# Mutating a minibinder against a Mesorhizobium DUF6984 protein

The binder covers a face of β-strands and neighbouring loops on a DUF6984 domain-containing protein from Mesorhizobium. This surface mixes aromatic rings and methionines with charged side chains.

Target sequence: MAIVLPLETEVLNELRLELLKFLSDHSGLSVPAAVSFTKMDDGDMGSFEAVAVGHSLTTKARLISDFAYTDVDGMGVLVSAFSDGHVISAVDFWRYDFGPILSFPEAKDLEAR

Starting minibinder, 92 residues: DSIGKEIKANLKNLSNGLKSKKVTIKLLEEDDDKVVVEYDGKTYTFKVESTEPVLAPVNGEEVSEDSLELANLYKVSAEIDGEEYWYNFFIQ

In silico complex, binder last:
Amino acid sequence: MAIVLPLETEVLNELRLELLKFLSDHSGLSVPAAVSFTKMDDGDMGSFEAVAVGHSLTTKARLISDFAYTDVDGMGVLVSAFSDGHVISAVDFWRYDFGPILSFPEAKDLEAR
Amino acid sequence: DSIGKEIKANLKNLSNGLKSKKVTIKLLEEDDDKVVVEYDGKTYTFKVESTEPVLAPVNGEEVSEDSLELANLYKVSAEIDGEEYWYNFFIQ
């Protein structure tokens, strides 16, 4: 069952890290030892950038995987990983009604698409 | 037929995440491998990367199990001014 929002930034970043680890492992990619997370301006749908500490986003990234989960009100959410071939640098959330997500997924909540 | 209708789209700029946004586009043309849209007074042609049937809420109705209908999830892409963009949207 997904984790209900809102959450403190530190807690949310731990969940983002666990999601990043899951998505990276699924695609055979490594996770940088230290990662900085930046929320995207997407209407609180949960999308975020993941950048190794001390670096900036400079490389185009392509879609490598899609997963879906069901939010607490029954709305579907698509979670998409984007990679430059070395690391996942962006994770896009799209709640199908374009509303804010109400919960953040754990690995067990995700189904591959 | 969704041609000529305004639809919501998830615009993702993977070269610079600060440029990502949710937008409204007007669908001008749809083919198996491309979609043409109007946004902010300009016309753009996108490559269709994938389509997938999903259950989605019926436009304008309350969300419930009985209000979900099969729709096509489009994932499209284009390079604009040296940056790659992705759009996600439904066509019902």
């Amino acid at each position: 069952m997904a984790i209900v929002l809102p959450l403190e930034t530190e807690v949310l970043n731990e969940l983002r890290l666990e999601l990043l680890k899951f998505l990276s492992d699924h695609s055979g990619l490594s996770v940088p030892a230290a990662v900085s997370f930046t929320k995207m301006d997407d209407g609180d749908m949960g999308s975020f950038e993941a950048v190794a500490v001390g670096h900036s986003l400079t490389t185009k990234a392509r879609l490598i995987s899609d997963f879906a989960y069901t939010d607490v009100d029954g709305m579907g959410v698509l979670v998409s990983a984007f990679s430059d071939g070395h690391v996942i640098s962006a994770v896009d959330f799209w709640r199908y009604d374009f509303g804010p997500i109400l919960s953040f997924p754990e690995a067990k909540d995700l189904e591959a698409r | 037929d969704s041609i000529g209708k305004e639809i919501k789209a998830n615009l993702k700029n993977l070269s610079n995440g600060l440029k990502s946004k949710k937008v409204t586009i007007k669908l001008l043309e749809e083919d198996d491998d491309k979609v043409v849209v109007e946004y902010d007074g300009k016309t753009y042609t996108f490559k269709v990367e994938s389509t997938e049937p999903v259950l989605a809420p019926v436009n304008g109705e309350e969300v419930s199990e009985d209000s979900l209908e099969l729709a096509n999830l489009y994932k499209v892409s284009a390079e604009i001014d040296g940056e790659e963009y992705w759009y996600n949207f439904f066509i019902q």

All structures and mutation effects described here come from computer predictions, and none is measured. Each variant is made from the running best, initially the starting binder, and compared with it.

## N10→M

What happens when methionine replaces this asparagine in the binder's first strand?

Result: Predicted binding is reduced, and N10 stays. The asparagine hydrogen-bonds to target D92 and rests against target W94. Methionine cannot make that bond, a plausible cost, but the variant's placement is too uncertain to reveal its contacts.

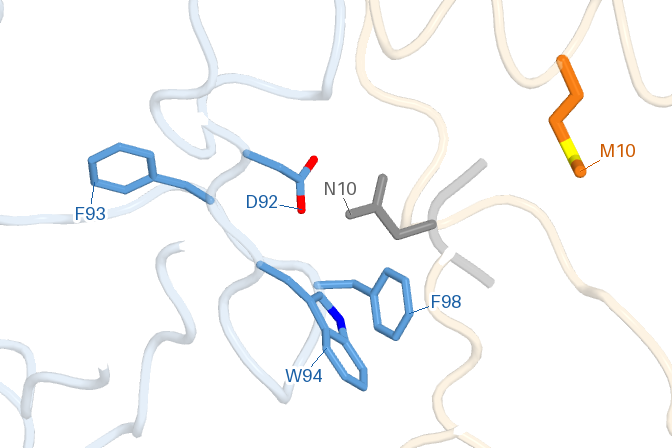
N10→M overlaid on the earlier pose, with the old side chain gray, the new one orange, and target D92, W94 and F98 blue. The close-ups each come from a single predicted structure, whose polar contacts are dashed; the text goes by what most predictions agree on, which may be fewer bonds.

## E65→V

How does valine fare in place of a loop glutamate?

Result: Predicted affinity increases greatly, making this the running best. E65 has no stable partner, whereas V65 sits against target D73. Removing a negative charge beside that aspartate probably relieves repulsion. Binder K19 also gains a salt bridge to target E49.

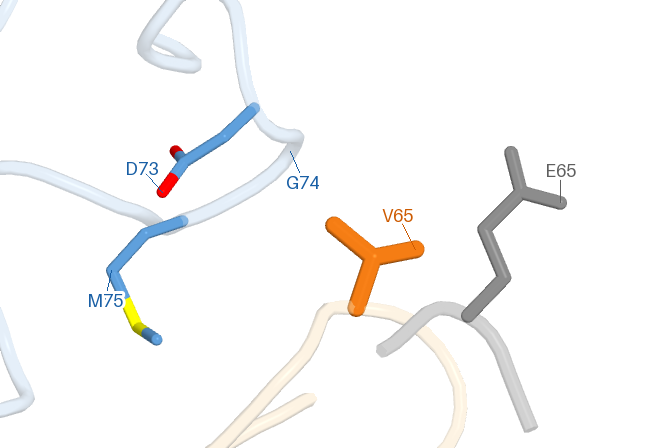
E65→V near target D73, G74 and M75, with the old binder overlaid on the new pose.

## K19→D/S50→G/V65→A

What follows from reversing one loop charge, putting glycine in strand 4 and trimming V65?

Result: The combination is expected to hurt and is dropped. D19 loses lysine's contacts with target M40 and E49, and A65 no longer reaches target D73. Position 50 has no lasting contact in either form. Either loop change could explain the decline.

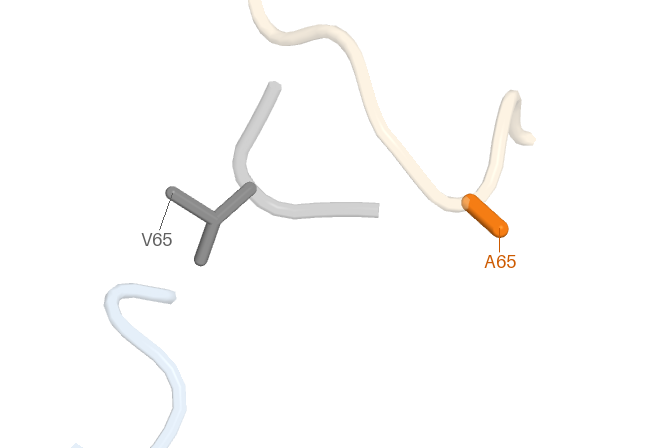
V65→A, with the old binder overlaid on the new pose.

## L55→F

What does an aromatic ring do at this position in strand 4?

Result: Predicted affinity decreases, so L55 remains. Both side chains only graze target Y96. Elsewhere, binder L18 gains hydrophobic contacts while K19 loses its salt bridge to target E49. The local contacts offer no clear explanation.

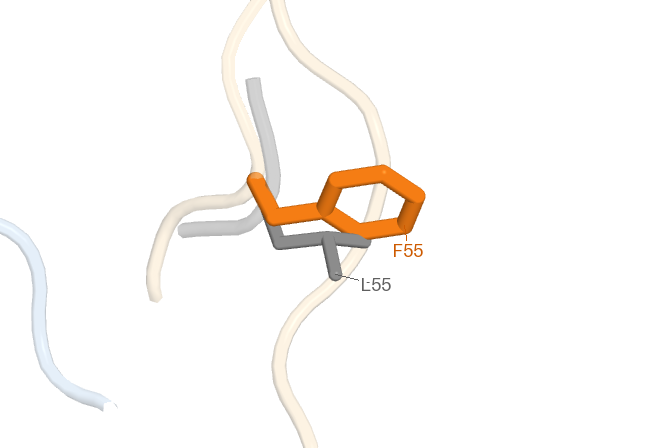
Close-up of L55→F.

## L18→F/S20→N/V63→W

How does the binder respond when three loop residues grow?

Result: Predicted binding is improved, and all three mutations enter the running best. N20 keeps serine's hydrogen bond to target D92, adds one to the backbone of target F93 and meets target W94. W63 lies against target F98, whereas valine only brushed target M75. Position 18 has no consistent partner before or after. Asparagine's longer polar reach may contribute, though its effect is not isolated.

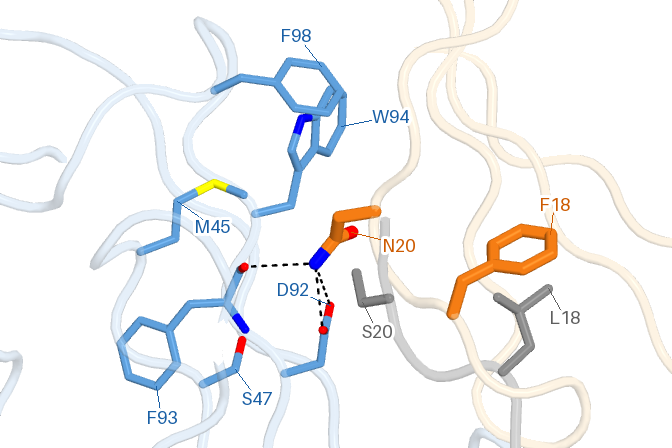
S20→N and L18→F, with target D92, F93 and W94.

## L14→V/N20→Y/K22→G

What if loop residue 14 shrinks, residue 20 becomes aromatic and strand 2 gains a glycine?

Result: Predicted affinity decreases sharply, and the variant is set aside. Y20 loses asparagine's hydrogen bonds to target D92 and F93, while G22 retains little of lysine's contact with target F98. V14 still meets target F82. The binder also shifts position, making blame hard to assign.

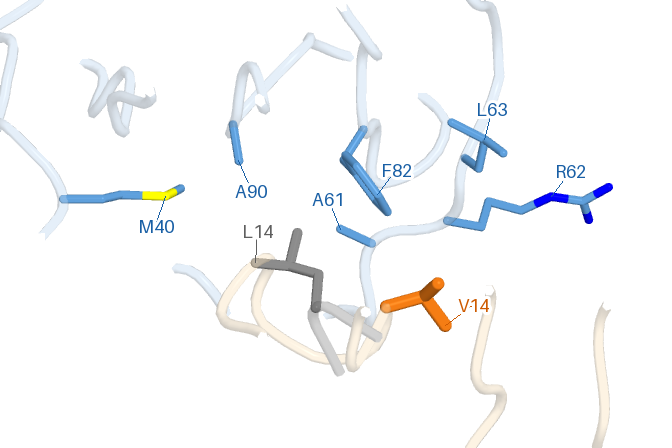
L14→V among target M40, A61, L63 and F82.

## W86→Y/Y87→L

What comes of changing two adjacent aromatics in strand 6?

Result: By the model, this variant is more likely to bind, and it becomes the running best. Y86 preserves tryptophan's contact with target L63, hydrogen-bonds to that residue's backbone and also reaches target F82. Position 87 has no regular target contact either way. That points to a better fit at 86, although L87 could act through the fold.

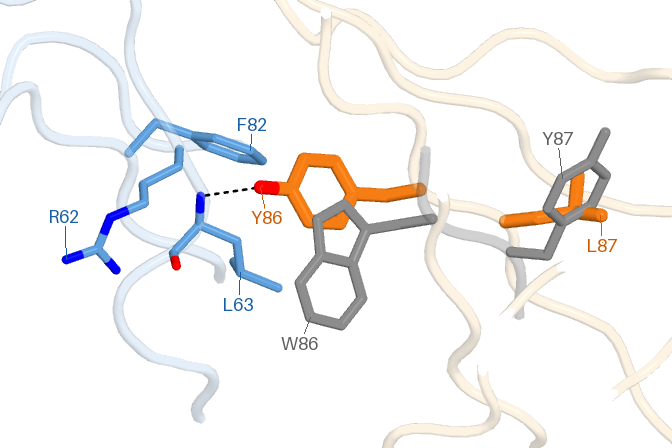
W86→Y/Y87→L beside target R62, L63 and F82.

## N10→M/N20→S

How does methionine at 10 behave alongside a return to serine at 20?

Result: Predicted binding is reduced, so both asparagines stay. M10 keeps contact with target W94 and F98 and adds M45. S20 still bonds to target D92 but loses target M45, W94 and the F93 backbone. Since N10→M was also unfavourable alone, either mutation may contribute.

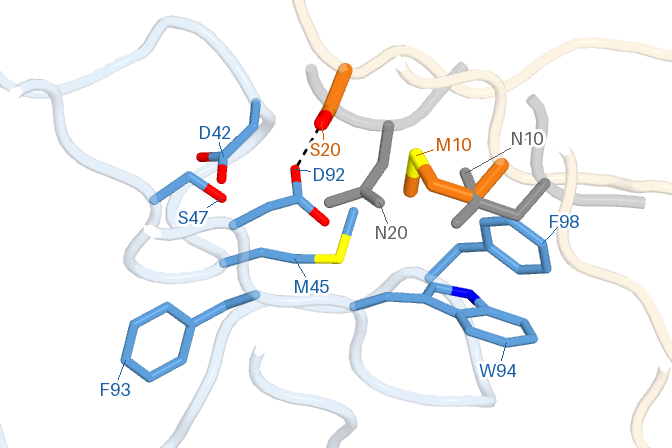
N10→M/N20→S with target M45, D92, F93 and W94.

## F18→V/V65→L/F90→I

What is the effect of new branched side chains in two loops and strand 6?

Result: Together they are expected to hurt, and none is kept. V18 gives up phenylalanine's contacts with target A61 and F82. L65 still meets target D73, and I90 still meets target W94 and Y96. Binder N20 also separates from target M45 and W94, so no single cause stands out.

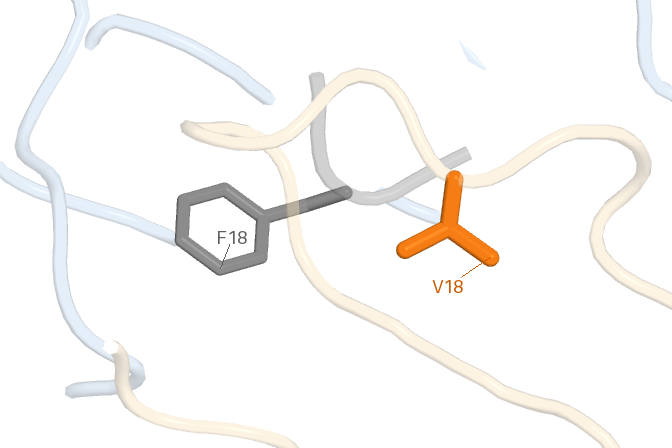
F18→V, with the old binder overlaid on the new pose.

## K19→V/L55→I

What happens with valine for a loop lysine and isoleucine in strand 4?

Result: Predicted binding is essentially unchanged, and the running best stands. V19 keeps lysine's contact with target M40 and adds target D92, while I55, like leucine, only skims target Y96. New hydrogen bonds from binder N20 may offset packing lost by binder F18 and V54.

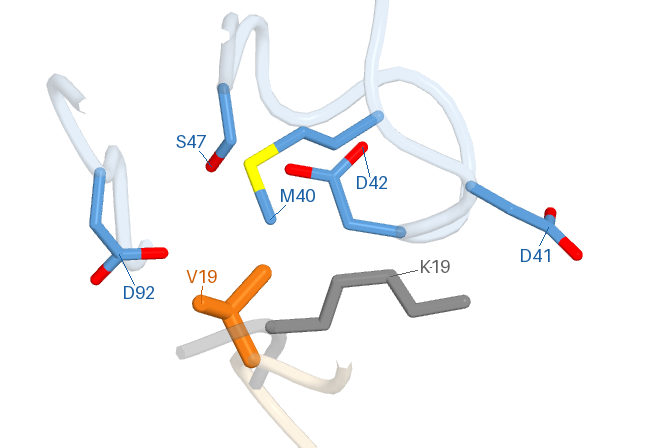
K19→V near target M40, D42 and D92.

## L14→F/K19→Y/N88→L

How do two loop aromatics and a leucine in strand 6 fare?

Result: The model makes this variant less likely to bind, and it is dropped. F14 settles against target F82 and D92, whereas leucine only brushed target T59. Y19 and L88 keep their predecessors' partners, target M40 and W94 respectively. Binder F18 loses target A61 and F82, perhaps displaced by F14, but the cause of the decline is unclear.

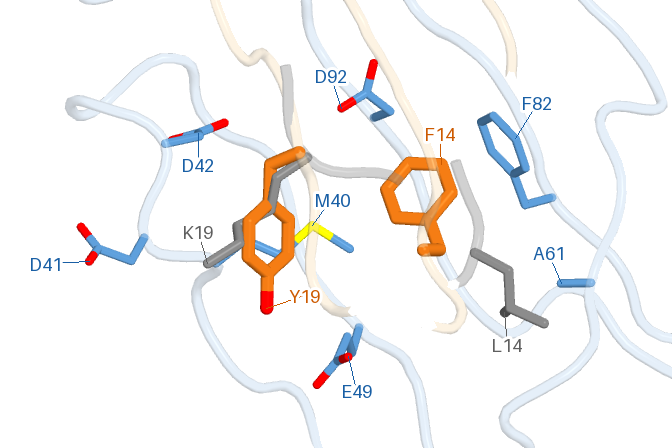
L14→F and K19→Y with target M40, A61, F82 and D92.

## F18→S

What if a small polar residue replaces this loop's ring?

Result: Predicted affinity stays about level, and F18 is retained. Serine loses the ring's contacts with target A61 and F82 and only grazes target M40 and D92. Binder L14 takes up contact with target F82, which may compensate.

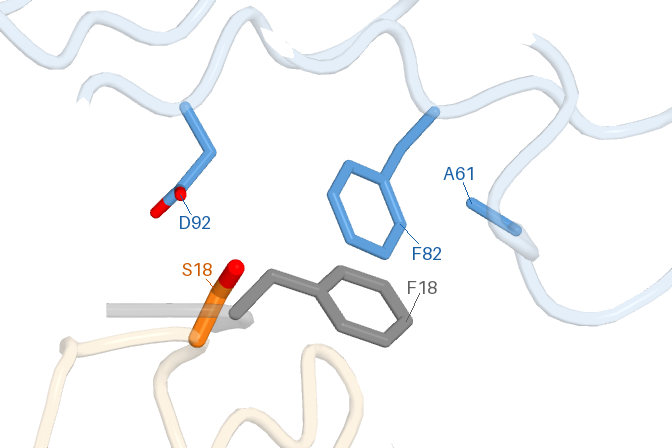
F18→S with target A61, F82 and D92.

## Y86→L

How does leucine compare with tyrosine in strand 6?

Result: Predicted binding is greatly reduced, so Y86 stays. Leucine loses the hydrogen bond to the target's L63 backbone and scarcely reaches target L63 or F82. Hydrophobicity alone seems insufficient here, and a ring's length and flat face probably matter.

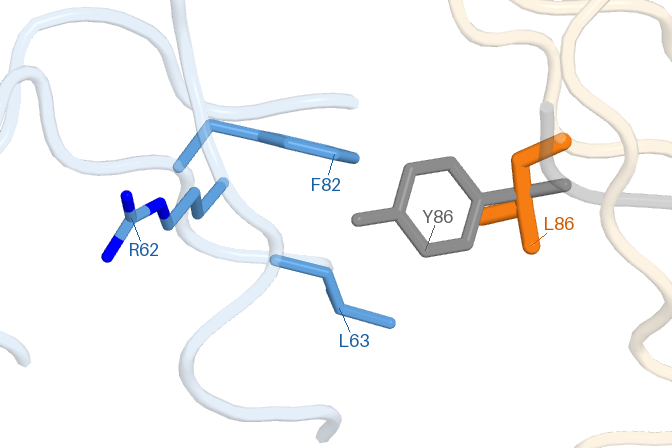
Y86→L beside target R62, L63 and F82.

## Y86→N/N88→M/F90→V

What follows from changing three target-facing residues along strand 6?

Result: Predicted affinity decreases steeply, and the variant is discarded. N86 loses the backbone bond and target F82, keeping only faint contact with target L63. M88 adds target L78 to its W94 contact, while V90 keeps target W94 but loses Y96. The binder shifts as well. Losing the ring at 86 is a likely contributor, given Y86→L.

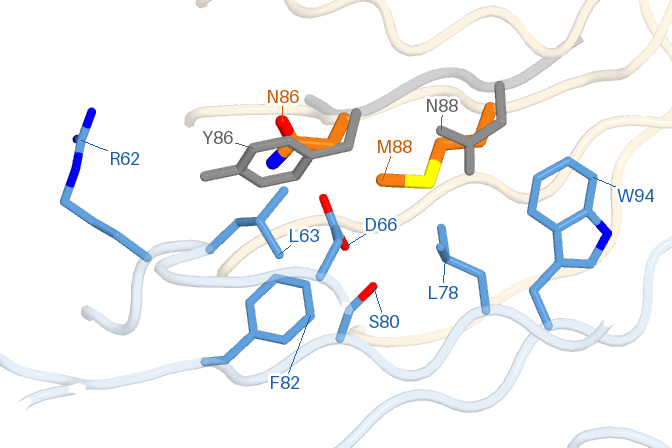
Y86→N and N88→M with target L63, L78, F82 and W94.

## P57→A

What does alanine do in place of this loop proline?

Result: The mutation is expected to hurt badly, and P57 remains. Proline nestles against target M75, Y96 and D97, and alanine holds none of those contacts. The proline ring probably both fills this site and stiffens the loop.

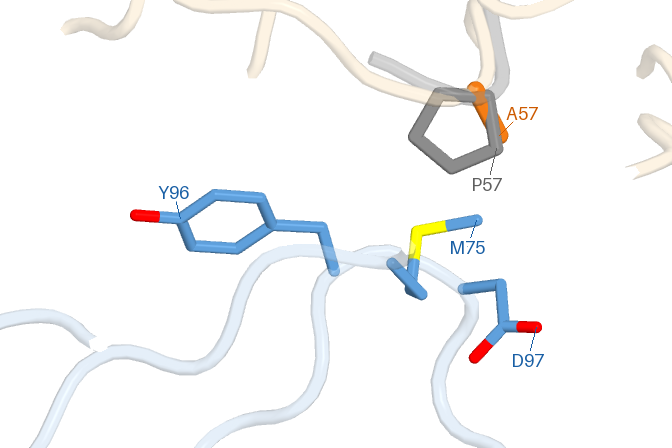
P57→A with target M75, Y96 and D97.

## F18→I/Y86→F

What happens when loop residue 18 becomes isoleucine and Y86 loses its hydroxyl?

Result: Predicted binding is about unchanged, so the running best holds. I18 has no stable partner, and binder L14 again meets target F82. F86 stays against target L63 but loses the backbone bond and target F82. This suggests that the ring at 86 matters more than its hydroxyl.

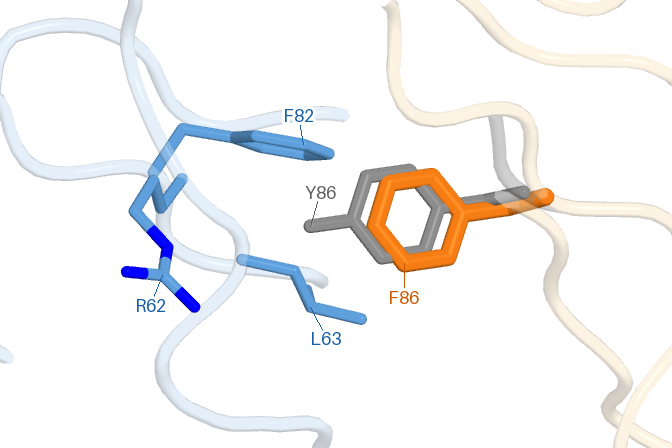
Y86→F beside target R62, L63 and F82.

## The overall best design

The best design carries L18→F/S20→N/V63→W/E65→V/W86→Y/Y87→L, and its predicted binding is much improved over the start, with a confidently modelled interface.

Final sequence: DSIGKEIKANLKNLSNGFKNKKVTIKLLEEDDDKVVVEYDGKTYTFKVESTEPVLAPVNGEEWSVDSLELANLYKVSAEIDGEEYYLNFFIQ

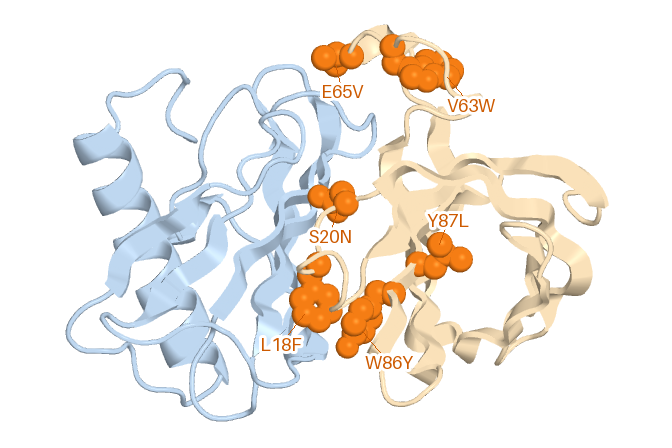
The final complex, with the target pale blue, the binder pale orange and mutated side chains as orange spheres.

## What does this target want from a binder?

The clearest predictions favor proline at binder position 57 against target M75, Y96 and D97, an aromatic ring at 86 against target L63, and uncharged valine at 65 beside target D73. Asparagine is preferred to methionine at binder position 10. Evidence from combined mutations also favors asparagine at 20, bonding to target D92 and the F93 backbone. Binder L73, N88 and F90 cover target W94, though none was varied alone, while position 18 tolerates quite different side chains.

The predictions argue against glutamate at 65, alanine at 57, phenylalanine at 55 and removing the ring at 86. Added hydrophobic bulk is no general remedy, since several variants gain contacts yet lose predicted affinity.